Sequential Mutation of a Helical Minibinder against an Anti-Sigma Factor Antagonist

The target was a bacterial anti-sigma factor antagonist, with the sequence: MRIESENRSKAVLVHVIGRMDAVTAPEFDQVCTKLIADGAKNLVVDLGQMEYISSAGLRSILAAGKAVKSRGGDLLLCNMKGMVKEIFEISGFLSIFPLYPTADEALSHV

The starting binder had the sequence: SYRKFIKMLREILELAIRGEDEEEVRRRLKDLYKEMYGNDEDEEEVDALFEVVMTVARIMRRRRRRRRRGGGEEEEEQ

Modelled complex:
């Protein structure tokens, strides 16, 4: 799994690439914790290159959303497709976190 | 199969939203893992999914209360 982040004016854009499971989810947790500690208020998580997500991965996304919300910000999702999108739909995540077709659209709503 | 996982998870989430007993939700999640992976001893993955399902269910139930007639907003759980 690879994580790439970039600062934007009102959010940090976080790209999660590959497989997010019990082995790799802690890396996502650490990245989000550091970004929030460094002052990120909103996170836009790009899942367009995510190939797989396990239960541990879902828990990590939820925890990041909770952490951002506790600071008055939001976690937004973008670029999700295929079976990953289906998992987020049935788990109820899309009722909790807004999903946009592109990163630019998600960023326009922060 | 992946389709079976999706169907079972949707059913379990619906039960949690309706307020089904937490022990029953956890039991069904263990059954889901046994069906999909051939064992139900991956306690960490079951615990992770249980935490997700219960948190999502709580949020969805809270939103249901907030939308009802624009009613009182007594609790903020997120």
């Amino acid at each position: 799994m690879r994580i790439e982040s970039e600062n934007r004016s009102k959010a940090v854009l976080v790209h999660v690439i590959g497989r997010m499971d019990a082995v790799t989810a802690p890396e996502f947790d650490q990245v989000c914790t550091k970004l929030i500690a460094d002052g990120a208020k909103n996170l836009v998580v790009d899942l367009g290159q995510m190939e797989y997500i396990s239960s541990a991965g879902l828990r990590s996304i939820l925890a990041a959303g909770k952490a951002v919300k506790s600071r008055g910000g939001d976690l937004l999702l973008c670029n999700m497709k295929g079976m990953v999108k289906e998992i987020f739909e049935i788990s109820g995540f899309l009722s909790i976190f807004p999903l946009y077709p592109t990163a630019d659209e998600a960023l326009s709503h922060v | 199969s992946y389709r079976k996982f999706i169907k079972m998870l949707r059913e379990i989430l619906e039960l949690a939203i309706r307020g089904e007993d937490e022990e029953e939700v956890r039991r069904r999640l263990k059954d889901l893992y046994k069906e999909m992976y051939g064992n139900d001893e991956d306690e960490e993955e079951v615990d992770a999914l249980f935490e997700v399902v219960m948190t999502v269910a709580r949020i969805m139930r809270r939103r249901r209360r907030r939308r009802r007639r624009g009613g009182g907003e007594e609790e903020e759980e997120q």

Every structure and every change in binding reported here was computed rather than measured, and any of them could be mistaken.

1. The first candidate carried A48F and E51Y, both on helix 3 of the starting binder, which served as the first incumbent, or running best. A48 had packed against S55 and R59 of the target, and E51 had formed a salt bridge with the same R59. With A48F and E51Y, the binder was predicted to hold the target far less firmly, and the incumbent was retained. No contacts could be assigned reliably to F48 or Y51. A plausible reason is that tyrosine, being uncharged, could not replace the salt bridge to R59, while phenylalanine was much bulkier than the alanine it replaced.

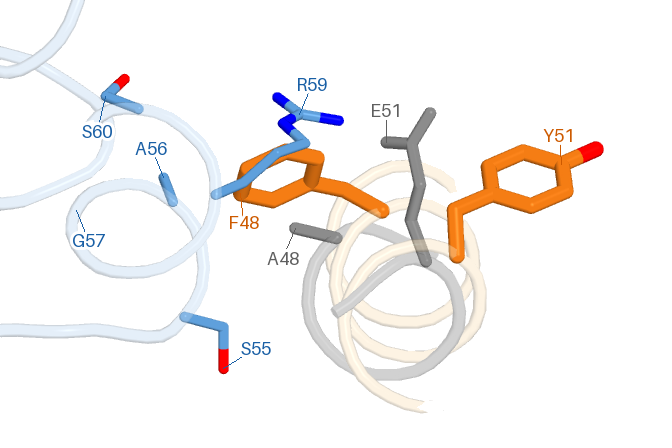
Close-up of A48F and E51Y, with the old side chains in gray, the new ones in orange and target residues including S55 and R59 in blue; the variant is laid onto the earlier design's pose. Each close-up shows one of several predicted models, with close polar atoms joined by dashes; only those that persist from model to model count as bonds in the text.

2. The next candidate combined I6E on helix 1 with V56L on helix 3. In the incumbent, I6 packed against E86 and I90 of the target, and V56 against G92, F93 and I96. Binding after I6E and V56L was predicted to be worse than that of the incumbent, which stayed in place. The binder adopted a different pose, in which E6 still touched I90 but no longer E86, and L56 met L58, F88 and F93. A charged glutamate probably suited the nonpolar I90 poorly, though the share of each mutation could not be separated.

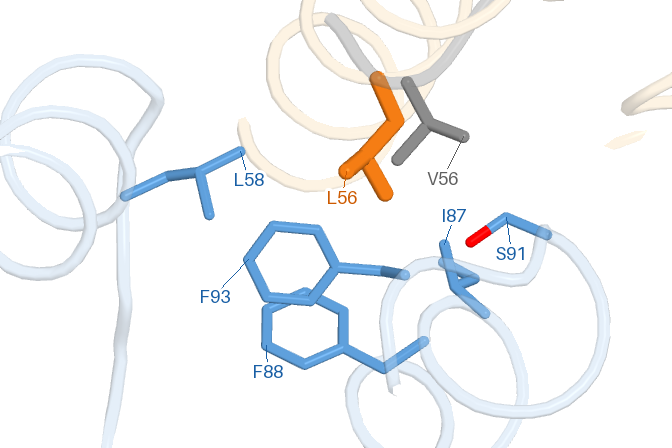
Close-up of V56L near L58, F88 and F93 of the target, with the old binder laid onto the new pose.

3. R10M on helix 1 and A48P on helix 3 were then introduced into the starting binder. R10 had only grazed the target's I90, whereas A48 packed against S55 and R59. Following R10M and A48P, the binder was predicted to bind the target much more weakly, so the incumbent did not change. Neither M10 nor P48 could be given a trustworthy set of contacts. Proline commonly disrupts a helix when placed within one, which may have contributed, but the pairing leaves the effect of R10M unresolved.

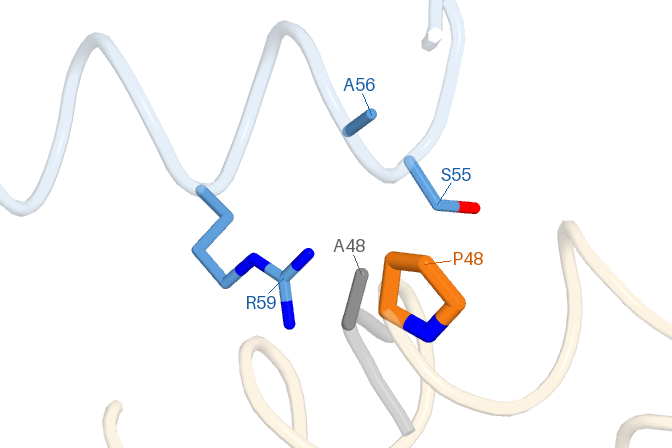
Close-up of A48P near S55, A56 and R59 of the target.

4. The fourth candidate carried I6L on helix 1 and Y33F on helix 2. I6 packed against E86 and I90 of the target, and Y33 made a hydrogen bond to S55. Taken together, I6L and Y33F were predicted to bind the target more tightly than the incumbent, and both were carried forward. L6 kept its packing on I90, while F33 lost the hydrogen bond and came only marginally near S55. Leucine probably succeeded in preserving a nonpolar surface against I90; the hydrogen bond from Y33 was evidently not indispensable in this combination.

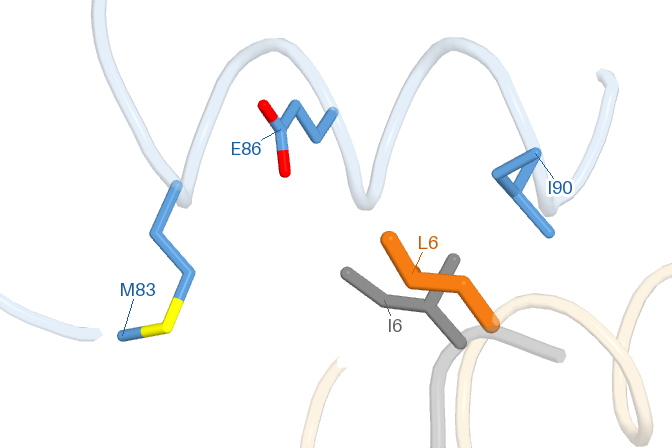
Close-up of I6L near M83, E86 and I90 of the target.

5. Y2I on helix 1 and T55W on helix 3 were tested next. In the new incumbent, Y2 packed against M83 of the target and hydrogen-bonded to the backbone of M83 and to E86; T55 packed against L62. With Y2I and T55W, the binder was predicted to hold the target about as firmly as before, and the incumbent, with Y2 and T55, was kept. I2 retained only the packing on M83, while W55 reached K66 as well as L62. Elsewhere, the binder's R10 gained a hydrogen bond to the backbone of I90 and L9 lost its packing there. Added nonpolar contact from tryptophan may have offset the lost polar contacts of Y2.

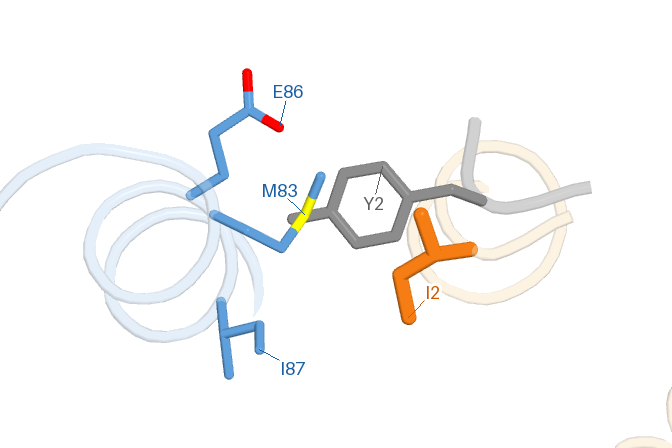
Close-up of Y2I near M83, E86 and I87 of the target.

6. Two helix 3 mutations followed, V56F and R63Y. V56 packed against G92, F93 and I96 of the target, and R63 hydrogen-bonded to the backbone of S95. Binding after V56F and R63Y was predicted to be far worse than that of the incumbent, and neither mutation was kept. F56 touched G92 and S95 but had lost F93 and I96, and Y63 had no stable contact with the target. E45 of the binder gained a hydrogen bond to the backbone of A56, evidently without compensating. The larger aromatic ring at position 56 was probably a poorer fit than valine, although R63Y also removed a contact.

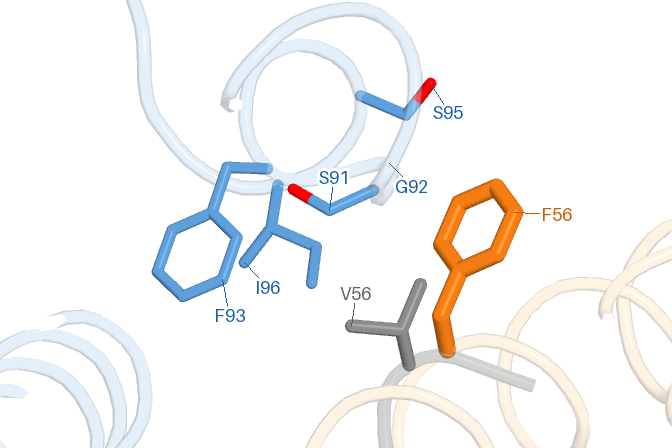
Close-up of V56F near G92, F93, S95 and I96 of the target.

7. The seventh candidate combined F33R on helix 2 with R63N on helix 3. F33 lay at the margin of contact with the target's S55, and R63 hydrogen-bonded to the backbone of S95. Following F33R and R63N, the binder was predicted to bind the target more weakly, and the incumbent stood. R33 found no lasting partner on the target, and N63 was left with only a marginal approach to S95, even though R10 gained a hydrogen bond to the backbone of I90. Asparagine is much shorter than arginine, which may explain the missing bond at position 63.

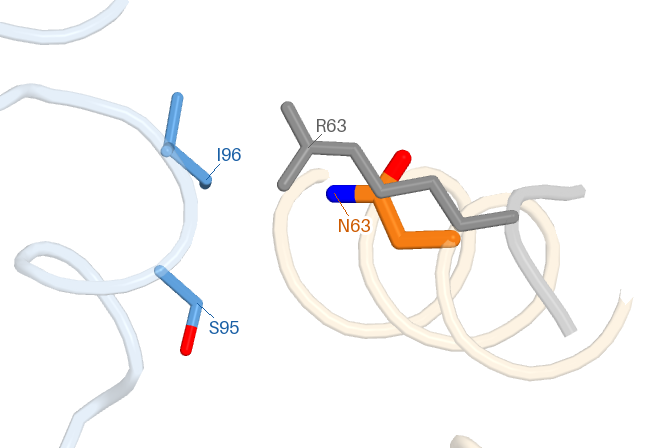
Close-up of R63N near S95 and I96 of the target.

8. L13I on helix 1 was paired with E45M on helix 3. L13 packed against S91 of the target, while E45 packed against S55 and hydrogen-bonded to S54, S55 and the backbone of S55. Taken together, L13I and E45M were predicted to bind the target far less tightly than the incumbent, which was retained. The pose shifted: I13 now packed against I87, I90 and S91, but M45 had no steady contact, Y2 lost M83 and L6 lost I90. Methionine cannot supply the hydrogen bonds of glutamate, a likely part of the loss, since I13 itself had gained neighbours.

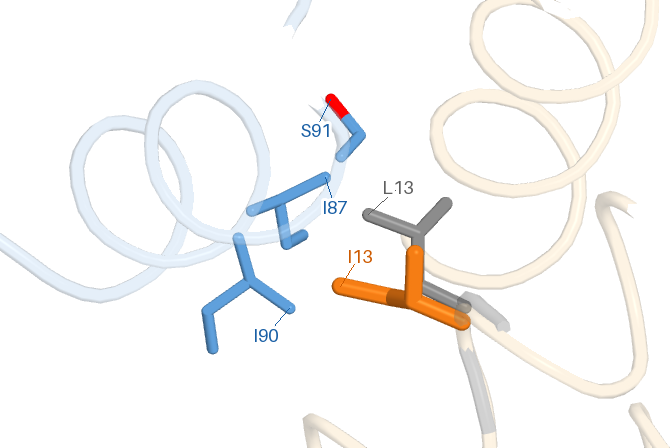
Close-up of L13I near I87, I90 and S91 of the target, with the old binder laid onto the new pose.

9. Position 45 was varied again, this time as E45K, together with Y2W on helix 1. Y2 packed against M83 and hydrogen-bonded to its backbone and to E86, and E45 made its hydrogen bonds to S54 and S55 of the target. With Y2W and E45K, the binder was predicted to hold the target far less firmly, and the incumbent remained. The contacts of W2 and K45 could not be placed with confidence. Lysine reverses the charge of glutamate, so it may have been unable to take over that residue's polar role, but the effect of Y2W cannot be excluded.

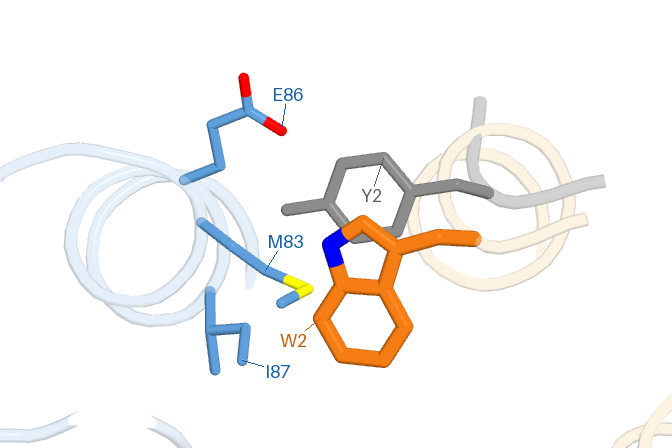
Close-up of Y2W near M83, E86 and I87 of the target.

10. L13E on helix 1 and A48F on helix 3 formed the tenth candidate. L13 packed against S91 of the target, and A48 against S55 and R59. Binding after L13E and A48F was predicted to be far worse than that of the incumbent, which was left unaltered. The model gave no dependable contacts for E13 or F48. As in the first trial, the bulk of phenylalanine at position 48 offers a possible reason, but the accompanying charge at position 13 prevents a firm assignment.

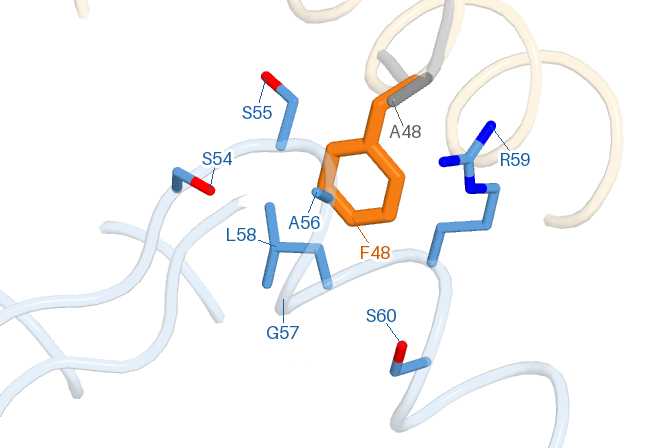
Close-up of A48F near S55, A56 and R59 of the target, with the variant laid onto the earlier design's pose.

11. R63Q on helix 3 was then combined with E76D in the loop near the end of the binder. R63 hydrogen-bonded to the backbone of the target's S95, whereas E76 had no steady contact. Following R63Q and E76D, the binder was predicted to bind the target more strongly, and both mutations entered the incumbent. Q63 preserved the hydrogen bond to the backbone of S95, D76 remained without a contact, and R10 gained a hydrogen bond to the backbone of I90. Glutamine was probably long and polar enough to keep the bond at S95, but the contacts do not show why the pair improved on it.

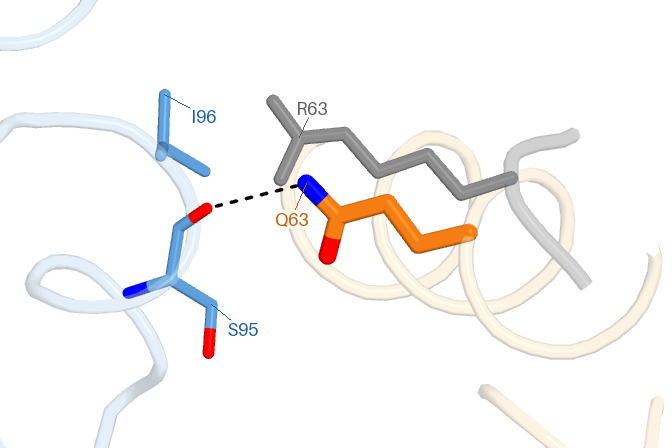
Close-up of R63Q near S95 and I96 of the target.

12. E45M returned in the twelfth candidate, now with A48Q, also on helix 3. E45 packed against S55 and hydrogen-bonded to S54, S55 and the backbone of S55, while A48 packed against S55 and R59 of the target. Taken together, E45M and A48Q were predicted to bind the target far less tightly than the incumbent, which was kept. The binder settled in a different pose, with M45 out of steady contact and Q48 against Y52 of the target. The loss of glutamate's polar contacts with the serines probably contributed, as methionine offers no equivalent.

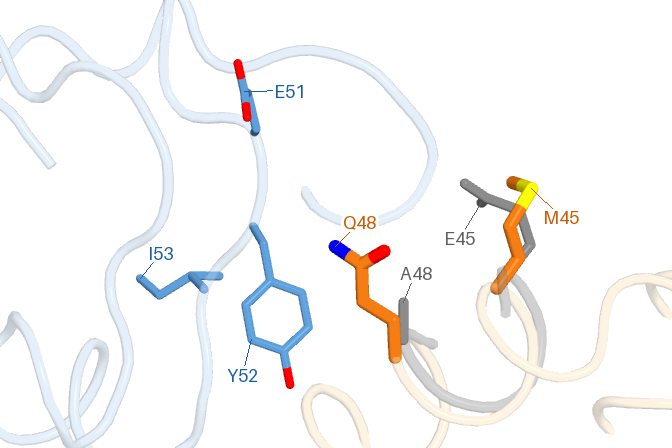
Close-up of E45M and A48Q near E51, Y52 and I53 of the target, with the old binder laid onto the new pose.

13. L9Y on helix 1 was paired with Q63R, which restored the starting residue on helix 3. L9 packed against I90 of the target, and Q63 hydrogen-bonded to the backbone of S95. With L9Y and Q63R, the binder was predicted to hold the target far less firmly, so L9 and Q63 were retained. Y9 packed against I90 and S91 and gained a hydrogen bond to the backbone of S91, and R63 kept the bond at S95. However, L6 lost I87, and R10 lost both its packing on I90 and its hydrogen bond there. The bulkier tyrosine may have disturbed these neighbours on helix 1.

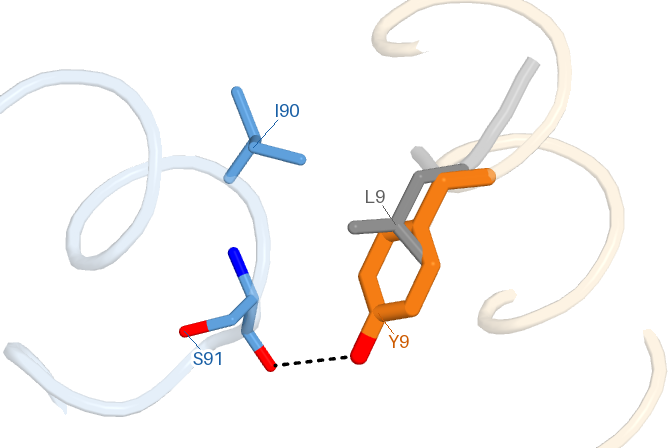
Close-up of L9Y near I90 and S91 of the target.

14. A second aromatic residue was placed at position 9 as L9F, together with M60H on helix 3. L9 packed against I90 of the target, and M60 against S95. Binding after L9F and M60H was predicted to be worse than that of the incumbent, and neither mutation was adopted. F9 packed against I90 and S91, and H60 formed a hydrogen bond to S95, but R10 again lost its hydrogen bond to the backbone of I90. The larger ring at position 9 may have come at the expense of R10, though M60H could also have weakened the design.

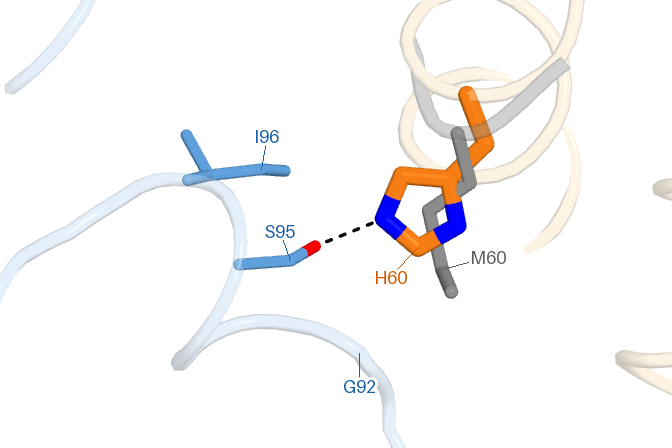
Close-up of M60H near G92, S95 and I96 of the target.

15. Y2V on helix 1 and A48S on helix 3 were smaller changes. Y2 packed against the target's M83 in the incumbent of this stage, and A48 against S55 and R59. Following Y2V and A48S, the binder was predicted to bind the target much more weakly, and the incumbent was unchanged. V2 still packed against M83, S48 packed against S55 and hydrogen-bonded to R59, and the backbone of E45 gained a hydrogen bond to S55. These contacts do not account for so large a predicted loss.

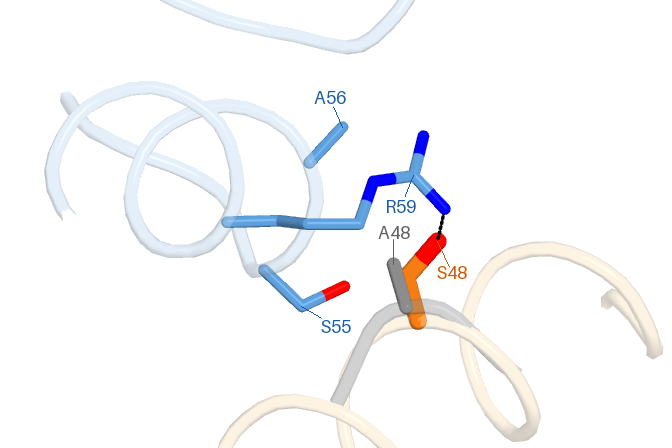
Close-up of A48S near S55, A56 and R59 of the target.

16. The sixteenth candidate replaced two acidic residues, with E41V in a loop and E44V on helix 3. Neither E41 nor E44 had a steady contact with the target. Taken together, E41V and E44V were predicted to bind the target more tightly than the incumbent, and both were carried forward. V41 still had no contact, V44 came just within reach of A22, and A48 gained packing on A56. Nonpolar valine probably suited the nonpolar A22 better than a charged glutamate, but this slight contact explains the gain only in part.

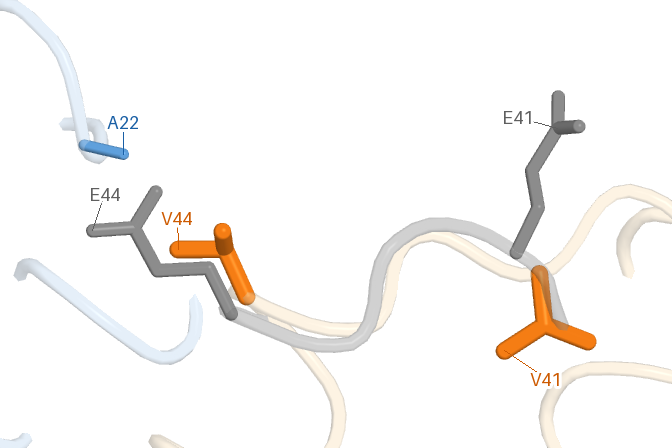
Close-up of E41V and E44V near A22 of the target.

17. The last candidate carried E45Q and E51K on helix 3. E45 packed against S55 and hydrogen-bonded to S54, S55 and the backbone of S55; E51 packed against R59 of the target and formed a salt bridge with it. With E45Q and E51K, the binder was predicted to hold the target far less firmly, and the incumbent was retained. The pose was different, with Q45 out of steady contact and K51 only skirting S55. Lysine has the same charge as R59, so repulsion probably replaced the salt bridge, although E45Q was lost from the interface as well.

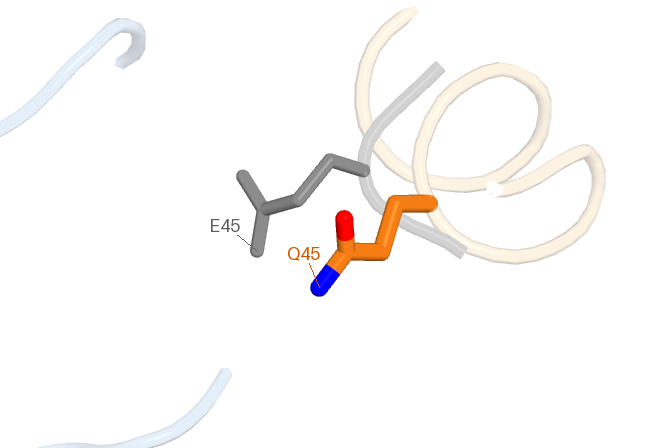
Close-up of E45Q, with the old binder laid onto the new pose and no target residue close enough to be drawn.

The best design overall was therefore the incumbent from trial 16, which combined I6L, Y33F, E41V, E44V, R63Q and E76D and was predicted to bind far better than the starting binder. Its sequence was: SYRKFLKMLREILELAIRGEDEEEVRRRLKDLFKEMYGNDVDEVEVDALFEVVMTVARIMRRQRRRRRRGGGEEEDEQ

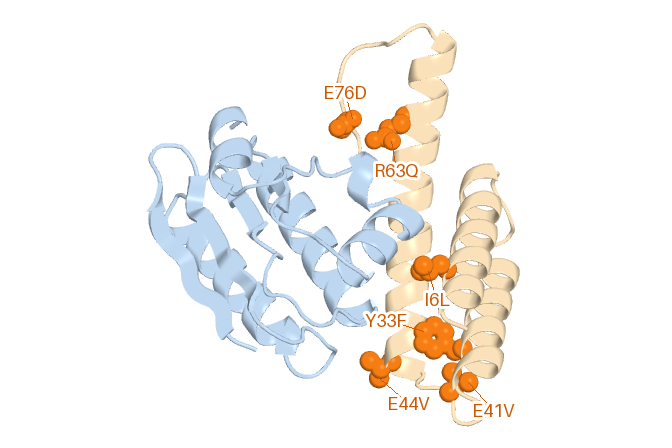
The whole final complex, with the target in pale blue, the binder in pale orange and the side chains that differ from the start as orange spheres.

What this target wants from a binder

The predictions favored a binder whose helices 1 and 3 carried most of the interface. On helix 1, they favored nonpolar side chains at positions 6, 9 and 13, facing I87, I90 and S91 of the target. Leucine was retained at all three; aromatic residues at position 9 accompanied losses both times. R10 beside them supplied a hydrogen bond to the backbone of I90. At position 2, contact with M83 mattered more clearly than the exact residue, since isoleucine was predicted to do about as well as tyrosine when paired with T55W.

On helix 3, the predictions favored glutamate at position 45, facing S54 and S55, and at position 51, facing the positive R59. Every replacement tested at either position accompanied a large predicted loss. Alanine was favored at position 48, where phenylalanine, proline, glutamine and serine all appeared in much weaker candidates. Valine was favored at position 56, against the nonpolar patch of L62, F93 and I96, over leucine or phenylalanine. Position 63 called for a polar side chain long enough to reach the backbone of S95, as glutamine and arginine did and asparagine did not.

The predictions therefore advised against removing the acidic residues that face S55 and R59, enlarging position 48, or placing charge against I90. Acidic residues without a partner, such as E41 and E44, appeared replaceable. Because every candidate carried two mutations, these preferences remain inferences about positions, not isolated effects.